# Designing a minibinder against a cytokinin phosphoribohydrolase

The target was cytokinin riboside 5'-monophosphate phosphoribohydrolase from Bacteroidota.

Target sequence: MTVCIFAASSSRIDSKYAEAASELGSLFARSGIDVVFGGGGIGLMGKIADAIISEGGNITGVLPSFMKEEGWGHHGLDEMIITNDMGERKKRMFEMSDAIVALPGGIGTLEELTEAITLKQLSLFRGPIIVLNTLGFYDRFFQFIEHMVESNFMRLEHKGIWEIVNTPEEAINALGKRKNDEDWRKIAKI

Starting binder sequence: SNAELVRALMEEMEEFIEAAMDPGNGNGFTLEELSYILSMFYEQMEALAKDDPEAREIAKDFFS

Predicted structure:
């Protein structure tokens, strides 16, 4: 199983976010789960990559050439895929992955999460989408999603596209319950 | 400069997100519309940063 990670590149965040990222990375390595991510060496991306590497796990970075040329890639990776642009980077990350786990992050992470949900709504991505809600980071975003549903801009059954978890262990357990993408569409029609 | 444009774009994105999430906002978005608009900002950020090291440094926290 290969899991795609979306996570913050910022380094000025509460240490509990970093602790959760490191714990998740260690759990991926110990569970034999392969990881693909944006290739960055700082923030939560750096923390989860470091934990995976230190436990002898498998992790692959995907980074556009302009960011690699600036030295933004994680220096400890044995495998880095270089792409022509950010669009190709995201496409490659989705294509390689059986599942997605989104950690807390900024607007760039939110963009990646909303794109993944939309791709799954369209059956262009078929794996589980897990949101690790460390310290309730995503609570306001999901209140906004609830508003979309209440206002009829989004159907209630689309909430079956993702799963919200609060701990790294819950994320691993949710991945172990992996379901076919067709199951959510059948539920939505009920 | 591209650096100035990146700063302006980041401010515009923050204002867009705040307005979109305001419960008093009478205009709603579908999740697909939100994803499209965020992707447009993402592409503009890349275009401004692609060949400009100063713009890339300013945009660093945006790219995850």
């Amino acid at each position: 199983m290969t899991v795609c990670i979306f996570a913050a590149s910022s380094s000025r965040i509460d240490s509990k976010y970093a602790e959760a990222a490191s714990e998740l990375g260690s759990l991926f390595a110990r569970s034999g789960i392969d990881v693909v991510f944006g290739g960055g060496g700082i923030g939560l991306m750096g923390k989860i990559a470091d934990a995976i590497i230190s436990e002898g796990g498998n992790i692959t970075g995907v980074l556009p050439s302009f960011m690699k040329e600036e030295g933004w890639g994680h220096h400890g990776l044995d495998e880095m895929i270089i792409t022509n642009d950010m669009g190709e980077r995201k496409k490659r990350m989705f294509e390689m992955s059986d599942a997605i786990v989104a950690l807390p992050g900024g607007i760039g992470t939110l963009e990646e999460l909303t794109e993944a949900i939309t791709l799954k709504q369209l059956s262009l991505f078929r794996g589980p989408i897990i949101v690790l809600n460390t310290l309730g980071f995503y609570d306001r975003f999901f209140q906004f999603i609830e508003h979309m549903v209440e206002s009829n801009f989004m159907r209630l059954e689309h909430k079956g596209i993702w799963e919200i978890v609060n701990t790294p262990e819950e994320a691993i357990n949710a991945l172990g319950k992996r379901k076919n993408d067709e199951d959510w569409r059948k539920i939505a029609k009920i | 400069s591209n650096a100035e444009l990146v700063r302006a774009l980041m401010e515009e994105m923050e204002e867009f997100i705040e307005a979109a999430m305001d419960p008093g906002n009478g205009n709603g978005f579908t999740l697909e519309e939100l994803s499209y608009i965020l992707s447009m900002f993402y592409e503009q950020m890349e275009a401004l940063a692609k060949d400009d090291p100063e713009a890339r440094e300013i945009a660093k926290d945006f790219f995850s």

Every structure and binding outcome here was computed, not measured.

Mutant 1. Replacing the binder's Tyr42 with Phe and Lys60 with Arg seemed, in the predictions, to favor binding. The starting design had no reliable placement. Now Phe42, in helix 2, lay against the target's Ile107, Gly108 and Glu111, and Arg60, in helix 3, against target Trp72. Shedding a hydroxyl may have suited the partly nonpolar patch. We kept both replacements.

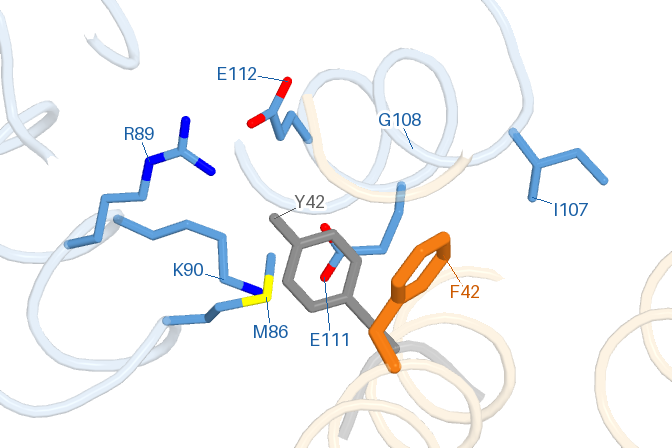
Tyr42 to Phe near target Ile107, Gly108 and Glu111, with the old side chain gray, the new orange and target residues blue. These views use one predicted model apiece and draw its polar contacts as dashes; the text goes by what most predictions agree on, which may be fewer bonds.

Mutant 2. With Asp61 to Gly and Phe63 to Pro, predicted affinity sank far below the best design so far. Asp61 had only grazed target Ser9, but Phe63, in the binder's tail, had rested on target Phe66, Met67 and Met86. No credible complex remained, perhaps because the ring was gone or the backbone was disturbed.

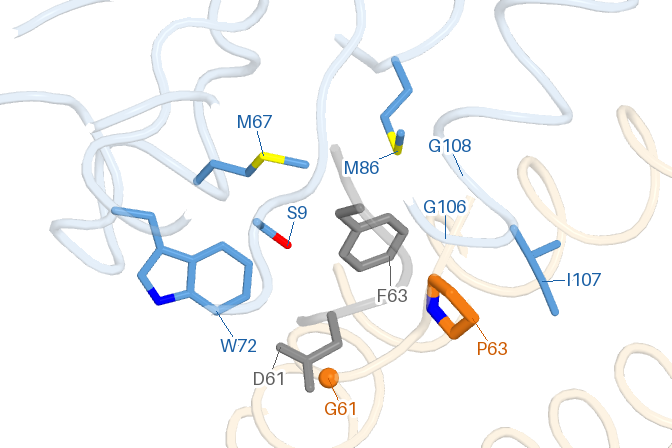
Phe63 to Pro and Asp61 to Gly, overlaid on the earlier pose near target Ser9, Met67 and Met86.

Mutant 3. Phe29 to Glu and Arg60 to Leu left a weaker predicted binder. Loop position 29 skimmed the target's Met148 and Phe153 either way, while Leu60 kept target Trp72 and added Met67 and Glu70. These contacts did not explain the decline, though a negative charge beside nonpolar residues may have been costly.

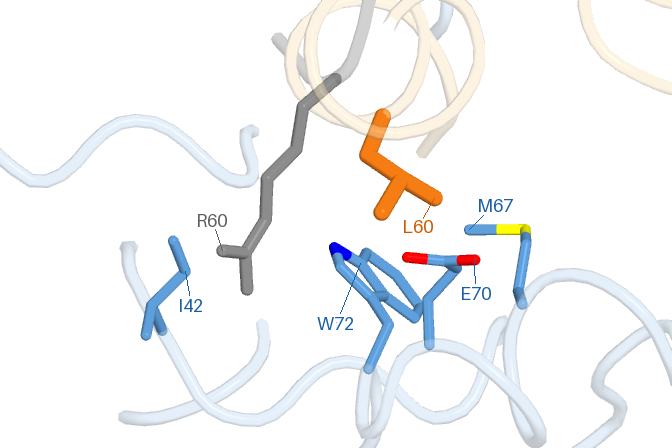
Arg60 to Leu near target Met67, Glu70 and Trp72.

Mutant 4. For Phe63 to Tyr and Ser64 to Thr, computed affinity was retained. Tyr63 kept the ring's contacts and added target Trp72 and a backbone hydrogen bond to Ser9. Thr64 preserved hydrogen bonds to target Arg89 and Glu112, presumably because it kept the backbone and hydroxyl. With no clear gain, we carried neither forward.

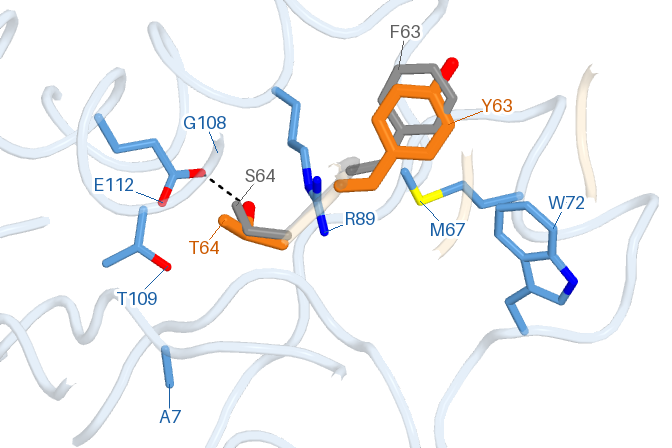
Ser64 to Thr and Phe63 to Tyr near target Trp72, Arg89 and Glu112.

Mutant 5. Phe29 to His with Arg60 to Asn appeared highly unfavorable to predicted binding. Arg60 had leaned on target Trp72, and the mutant could no longer be placed reliably. Short, polar Asn may have covered that ring poorly, but both failing pairs at position 60 also removed the binder's Phe29.

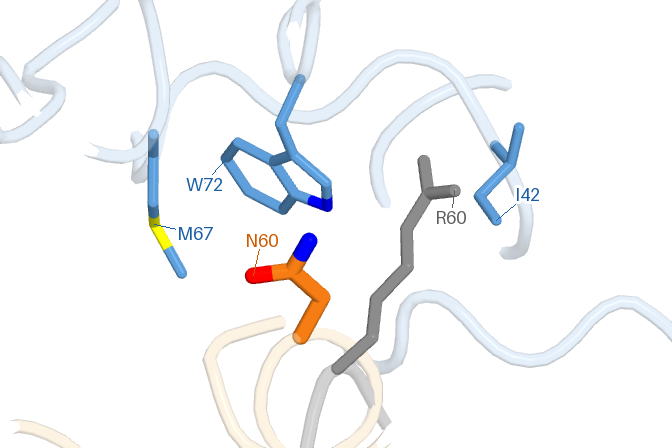
Arg60 to Asn near target Ile42, Met67 and Trp72.

Mutant 6. With Leu38 to Ile and Glu46 to Asp, modelled affinity fell far below the best design so far. In helix 2, Leu38 had met the target's Leu110 and Glu111, while Glu46 had touched target Phe66, Asp85 and Met86 and hydrogen-bonded to the Met86 backbone. The binding mode became uncertain, suggesting that branching or reach mattered even in conservative replacements.

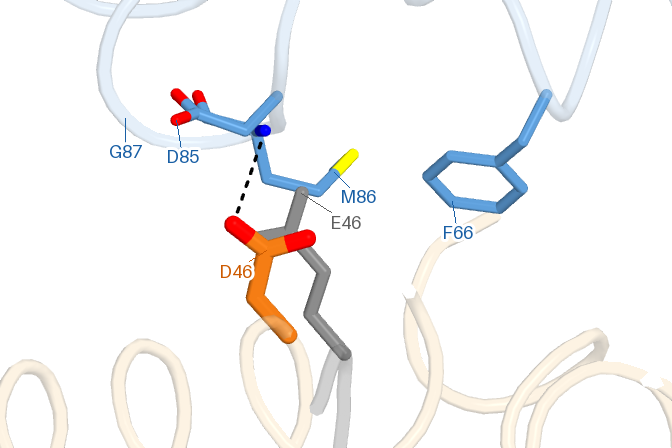
Glu46 to Asp near target Phe66, Asp85 and Met86.

Mutant 7. Leu31 to Met and Pro53 to Val gave an about equally good binder in the predictions. Met31, in helix 2, stayed on the target's Thr114 and Ile117 and traded Met148 for Ile145, apparently one adequate nonpolar fit for another. Position 53 still only brushed target Glu70. We kept neither.

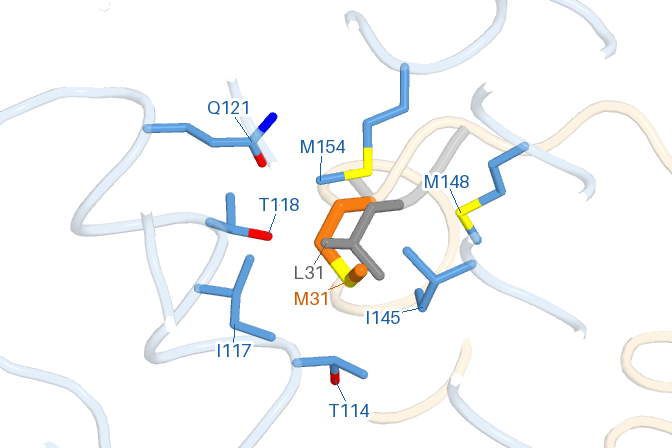
Leu31 to Met near target Thr114, Ile117, Ile145 and Met148.

Mutant 8. For Ile17 to Val and Arg56 to Lys, predicted affinity improved. In helix 1, Val17 settled against target Ile107, which the old residue had scarcely reached. In helix 3, Lys56 preserved the salt bridges to target Glu69 and Glu70 and added a hydrogen bond to the Phe66 backbone. Either could have helped, and both entered the best design so far.

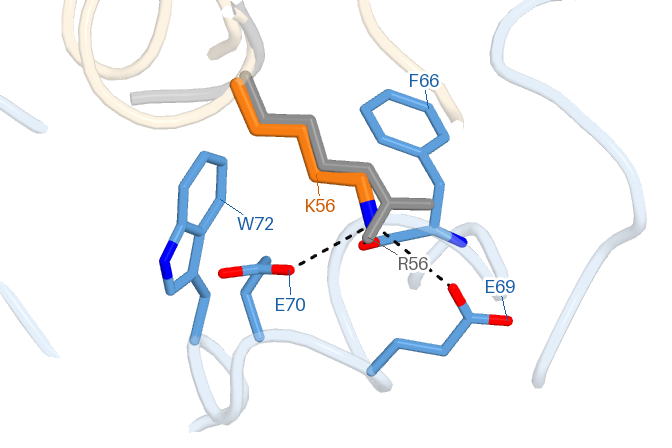
Arg56 to Lys near target Phe66, Glu69, Glu70 and Trp72.

Mutant 9. Leu31 to Ile with Glu32 to Ala seemed favorable to modelled binding. Ile31 retained the target's Thr114, Ile117 and Met148 and added Ile145 and Met154, while Ala32 largely withdrew from target Thr118. Fuller coverage of this hydrophobic patch, or removal of a nearby charge, could explain the gain. Both were carried forward.

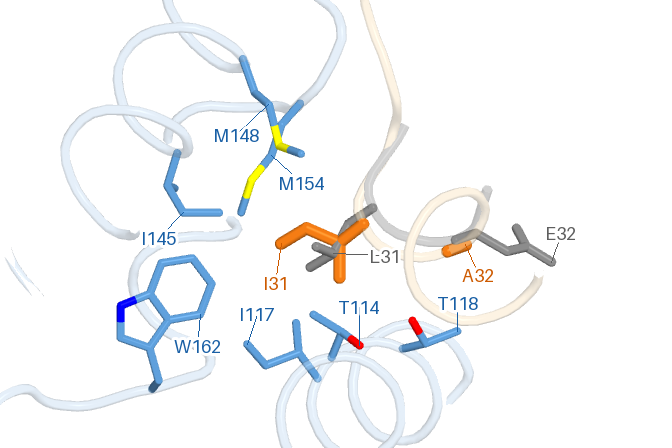
Leu31 to Ile and Glu32 to Ala near target Ile117, Thr118, Ile145 and Met154.

Mutant 10. With Thr30 to Val and Phe62 to Trp, predicted affinity dropped below the best design so far. Val30 gained contact with target Phe153, and Trp62 stayed on target Ile107. However, the binder's Phe63 and Ser64 lost contact with the target's Trp72 and Gly108, respectively, so the bigger ring may have shifted the tail.

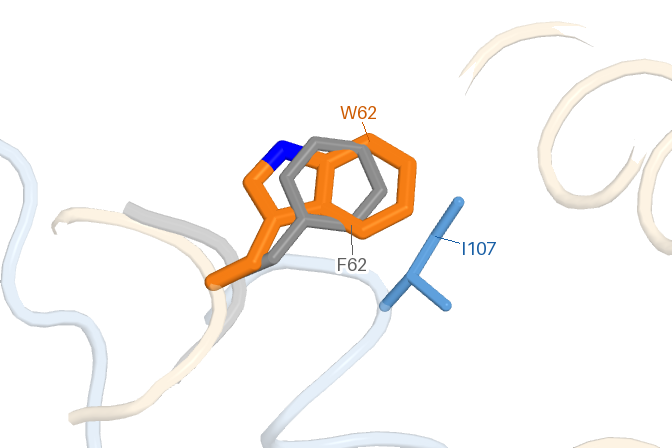
Phe62 to Trp beside target Ile107.

Mutant 11. Met21 to Ile and Asp61 to Val left a much weaker predicted binder. From helix 1, Met21 had spanned the target's Arg140, Phe141 and Phe144, whereas Ile21 reached only Phe144. Val61 loosened the contact with target Ser10. The aromatic patch plausibly needed methionine's flexible reach, although the two effects were not separated.

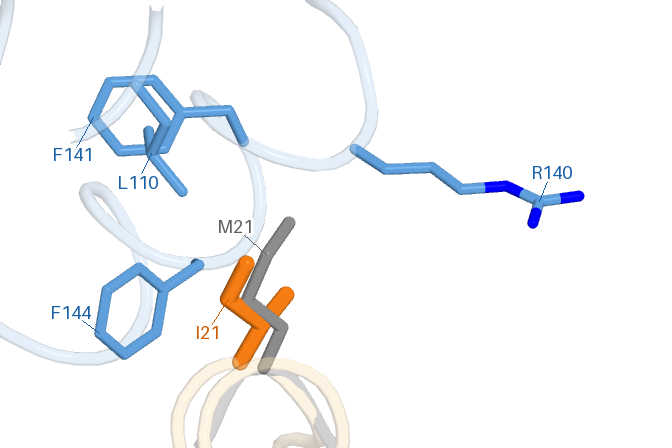
Met21 to Ile near target Arg140, Phe141 and Phe144.

Mutant 12. For Glu46 to Asn and Lys50 to Tyr, computed affinity was greatly diminished. Both old residues had touched target Phe66, and no dependable arrangement survived. As in mutant 6, a shorter residue 46 may have fallen short of the target's Met86 backbone, though each time another replacement accompanied it.

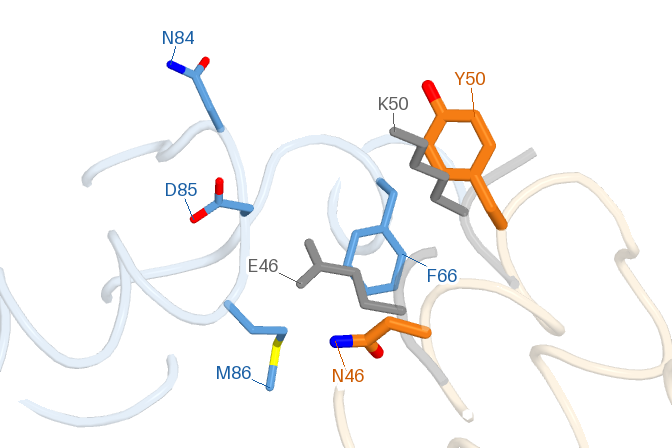
Glu46 to Asn and Lys50 to Tyr near target Phe66, Asp85 and Met86.

Mutant 13. Gly28 to Ile with Ala49 to Val appeared to favor predicted binding. Loop residue Ile28 lay against target Phe153, which glycine had hardly touched. Val49, in helix 2, reached target Phe66, while the binder's Lys50 lost that contact. Both put nonpolar bulk against aromatic rings, a likely benefit, and both were kept.

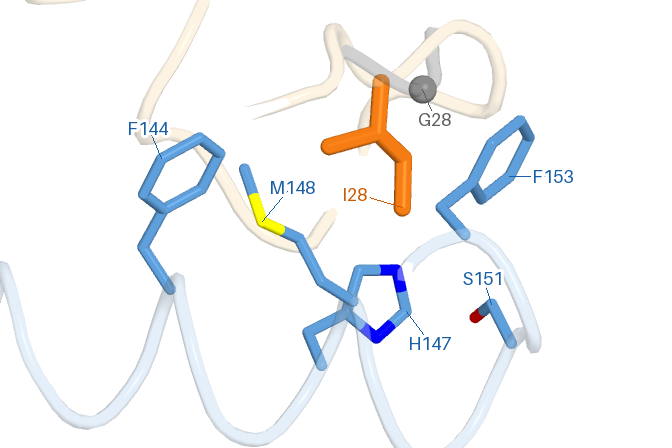
Gly28 to Ile near target Met148 and Phe153.

Mutant 14. With Ala32 to Ser and Leu38 to Lys, expected affinity sank far below the best design so far. Ala32 had been marginal at target Thr118, but Leu38 had sat against target Leu110 and Glu111. The complex lost its defined geometry. Burying lysine's charge may have cost more than any pairing with that glutamate could repay.

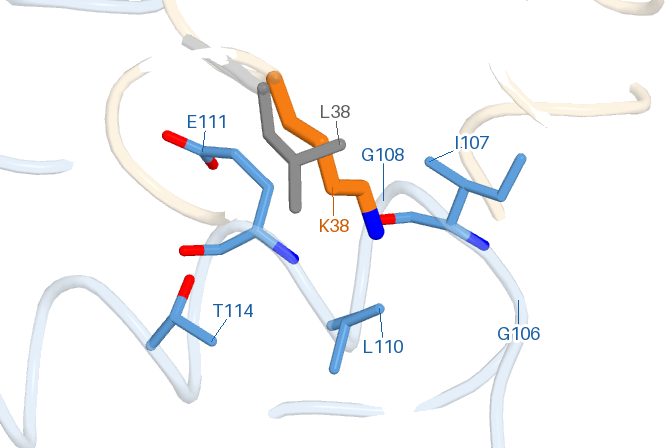
Leu38 to Lys, overlaid on the earlier pose near target Leu110 and Glu111.

Mutant 15. Asn25 to Ser and Phe42 to Gly made a weaker binder in the predictions. Loop position 25 had no lasting target contact either way. Gly42 gave up the ring's hold on target Ile107, Gly108 and Glu111, and the tail's hydrogen bonds rearranged. The lost packing was the likelier cause.

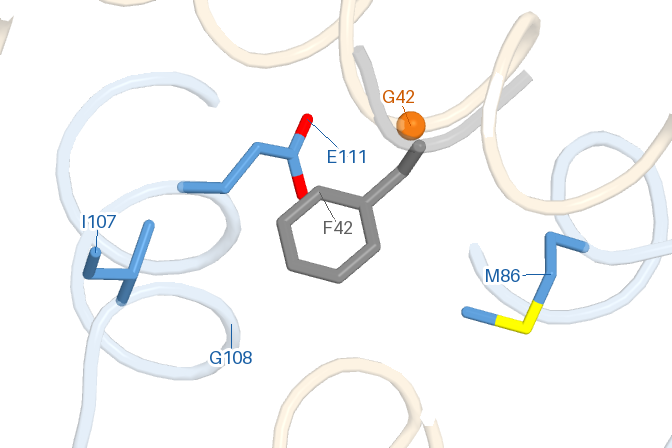
Phe42 to Gly near target Ile107, Gly108 and Glu111.

Mutant 16. For Ser39 to His and Phe42 to Leu, predicted affinity was diminished. His39, in helix 2, gained a hydrogen bond to target Lys90 and contact with Glu111. Leu42 kept target Glu111 but lost Ile107 and Gly108, suggesting that hydrophobicity alone could not substitute for the ring's shape.

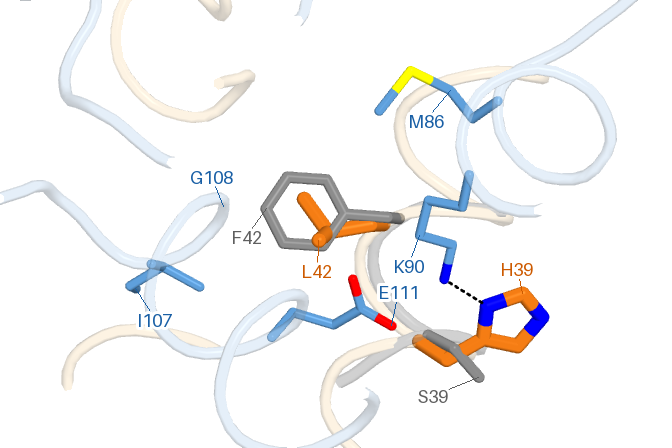
Phe42 to Leu and Ser39 to His near target Lys90, Ile107 and Glu111.

Mutant 17. Lys56 to Tyr with Ser64 to Lys seemed strongly unfavorable to computed binding. Lys64 gained a salt bridge to target Glu112, but Tyr56 forfeited those to target Glu69 and Glu70. The binder's Arg60, Asp61 and Phe62 also lost contacts. The missing charge at 56, a crowded tail, or both may have outweighed the gain.

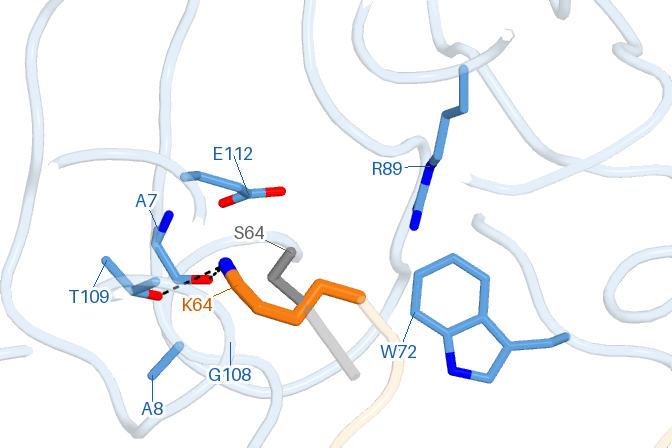
Ser64 to Lys near target Arg89, Thr109 and Glu112.

The best design overall was mutant 13, which carried the replacements from mutants 1, 8, 9 and 13. Its predicted binding was far better than the starting design's, and its interface was modelled with confidence.

Final binder sequence: SNAELVRALMEEMEEFVEAAMDPGNGNIFTIAELSYILSMFFEQMEALVKDDPEAKEIARDFFS

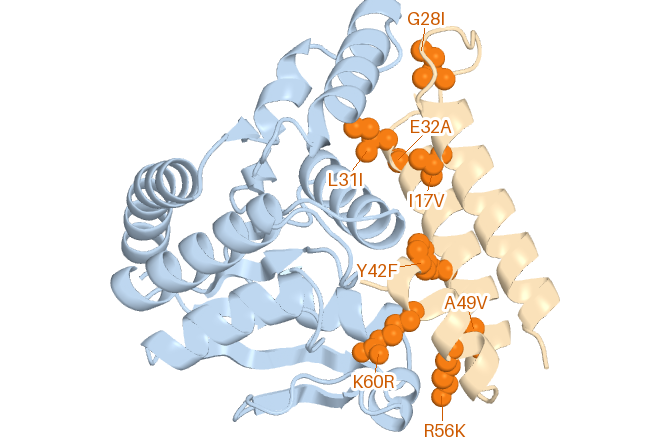
The final complex, with the target pale blue, the binder pale orange and side chains differing from the start as orange spheres.

So what did this target want? Replacements always came in pairs, so single-position preferences remained inferences. The predictions favored a broad nonpolar face: binder Val17, Leu38, Phe42 and Phe62 around target Ile107 to Glu111, and Met21 reaching target Phe141 and Phe144. They also favored aliphatic side chains at binder position 31 for the target's Ile117 and Met148 patch, at 28 for target Phe153, and at 49 for target Phe66.

Among polar residues, they favored Glu46 reaching the target's Met86 backbone, a positive residue 56 facing target Glu69 and Glu70, Arg60 on target Trp72, and Asp61 beside target Ser10. The tail did best with an aromatic ring at 63 and a small hydroxyl residue at 64 for target Glu112.

The predictions argued against pairs that shortened residue 46, removed the ring at 42 or 63, enlarged it at 62, or replaced Met21, Phe29, Leu38 or Asp61. New contacts were no guarantee of better predicted binding, especially when established ones were lost.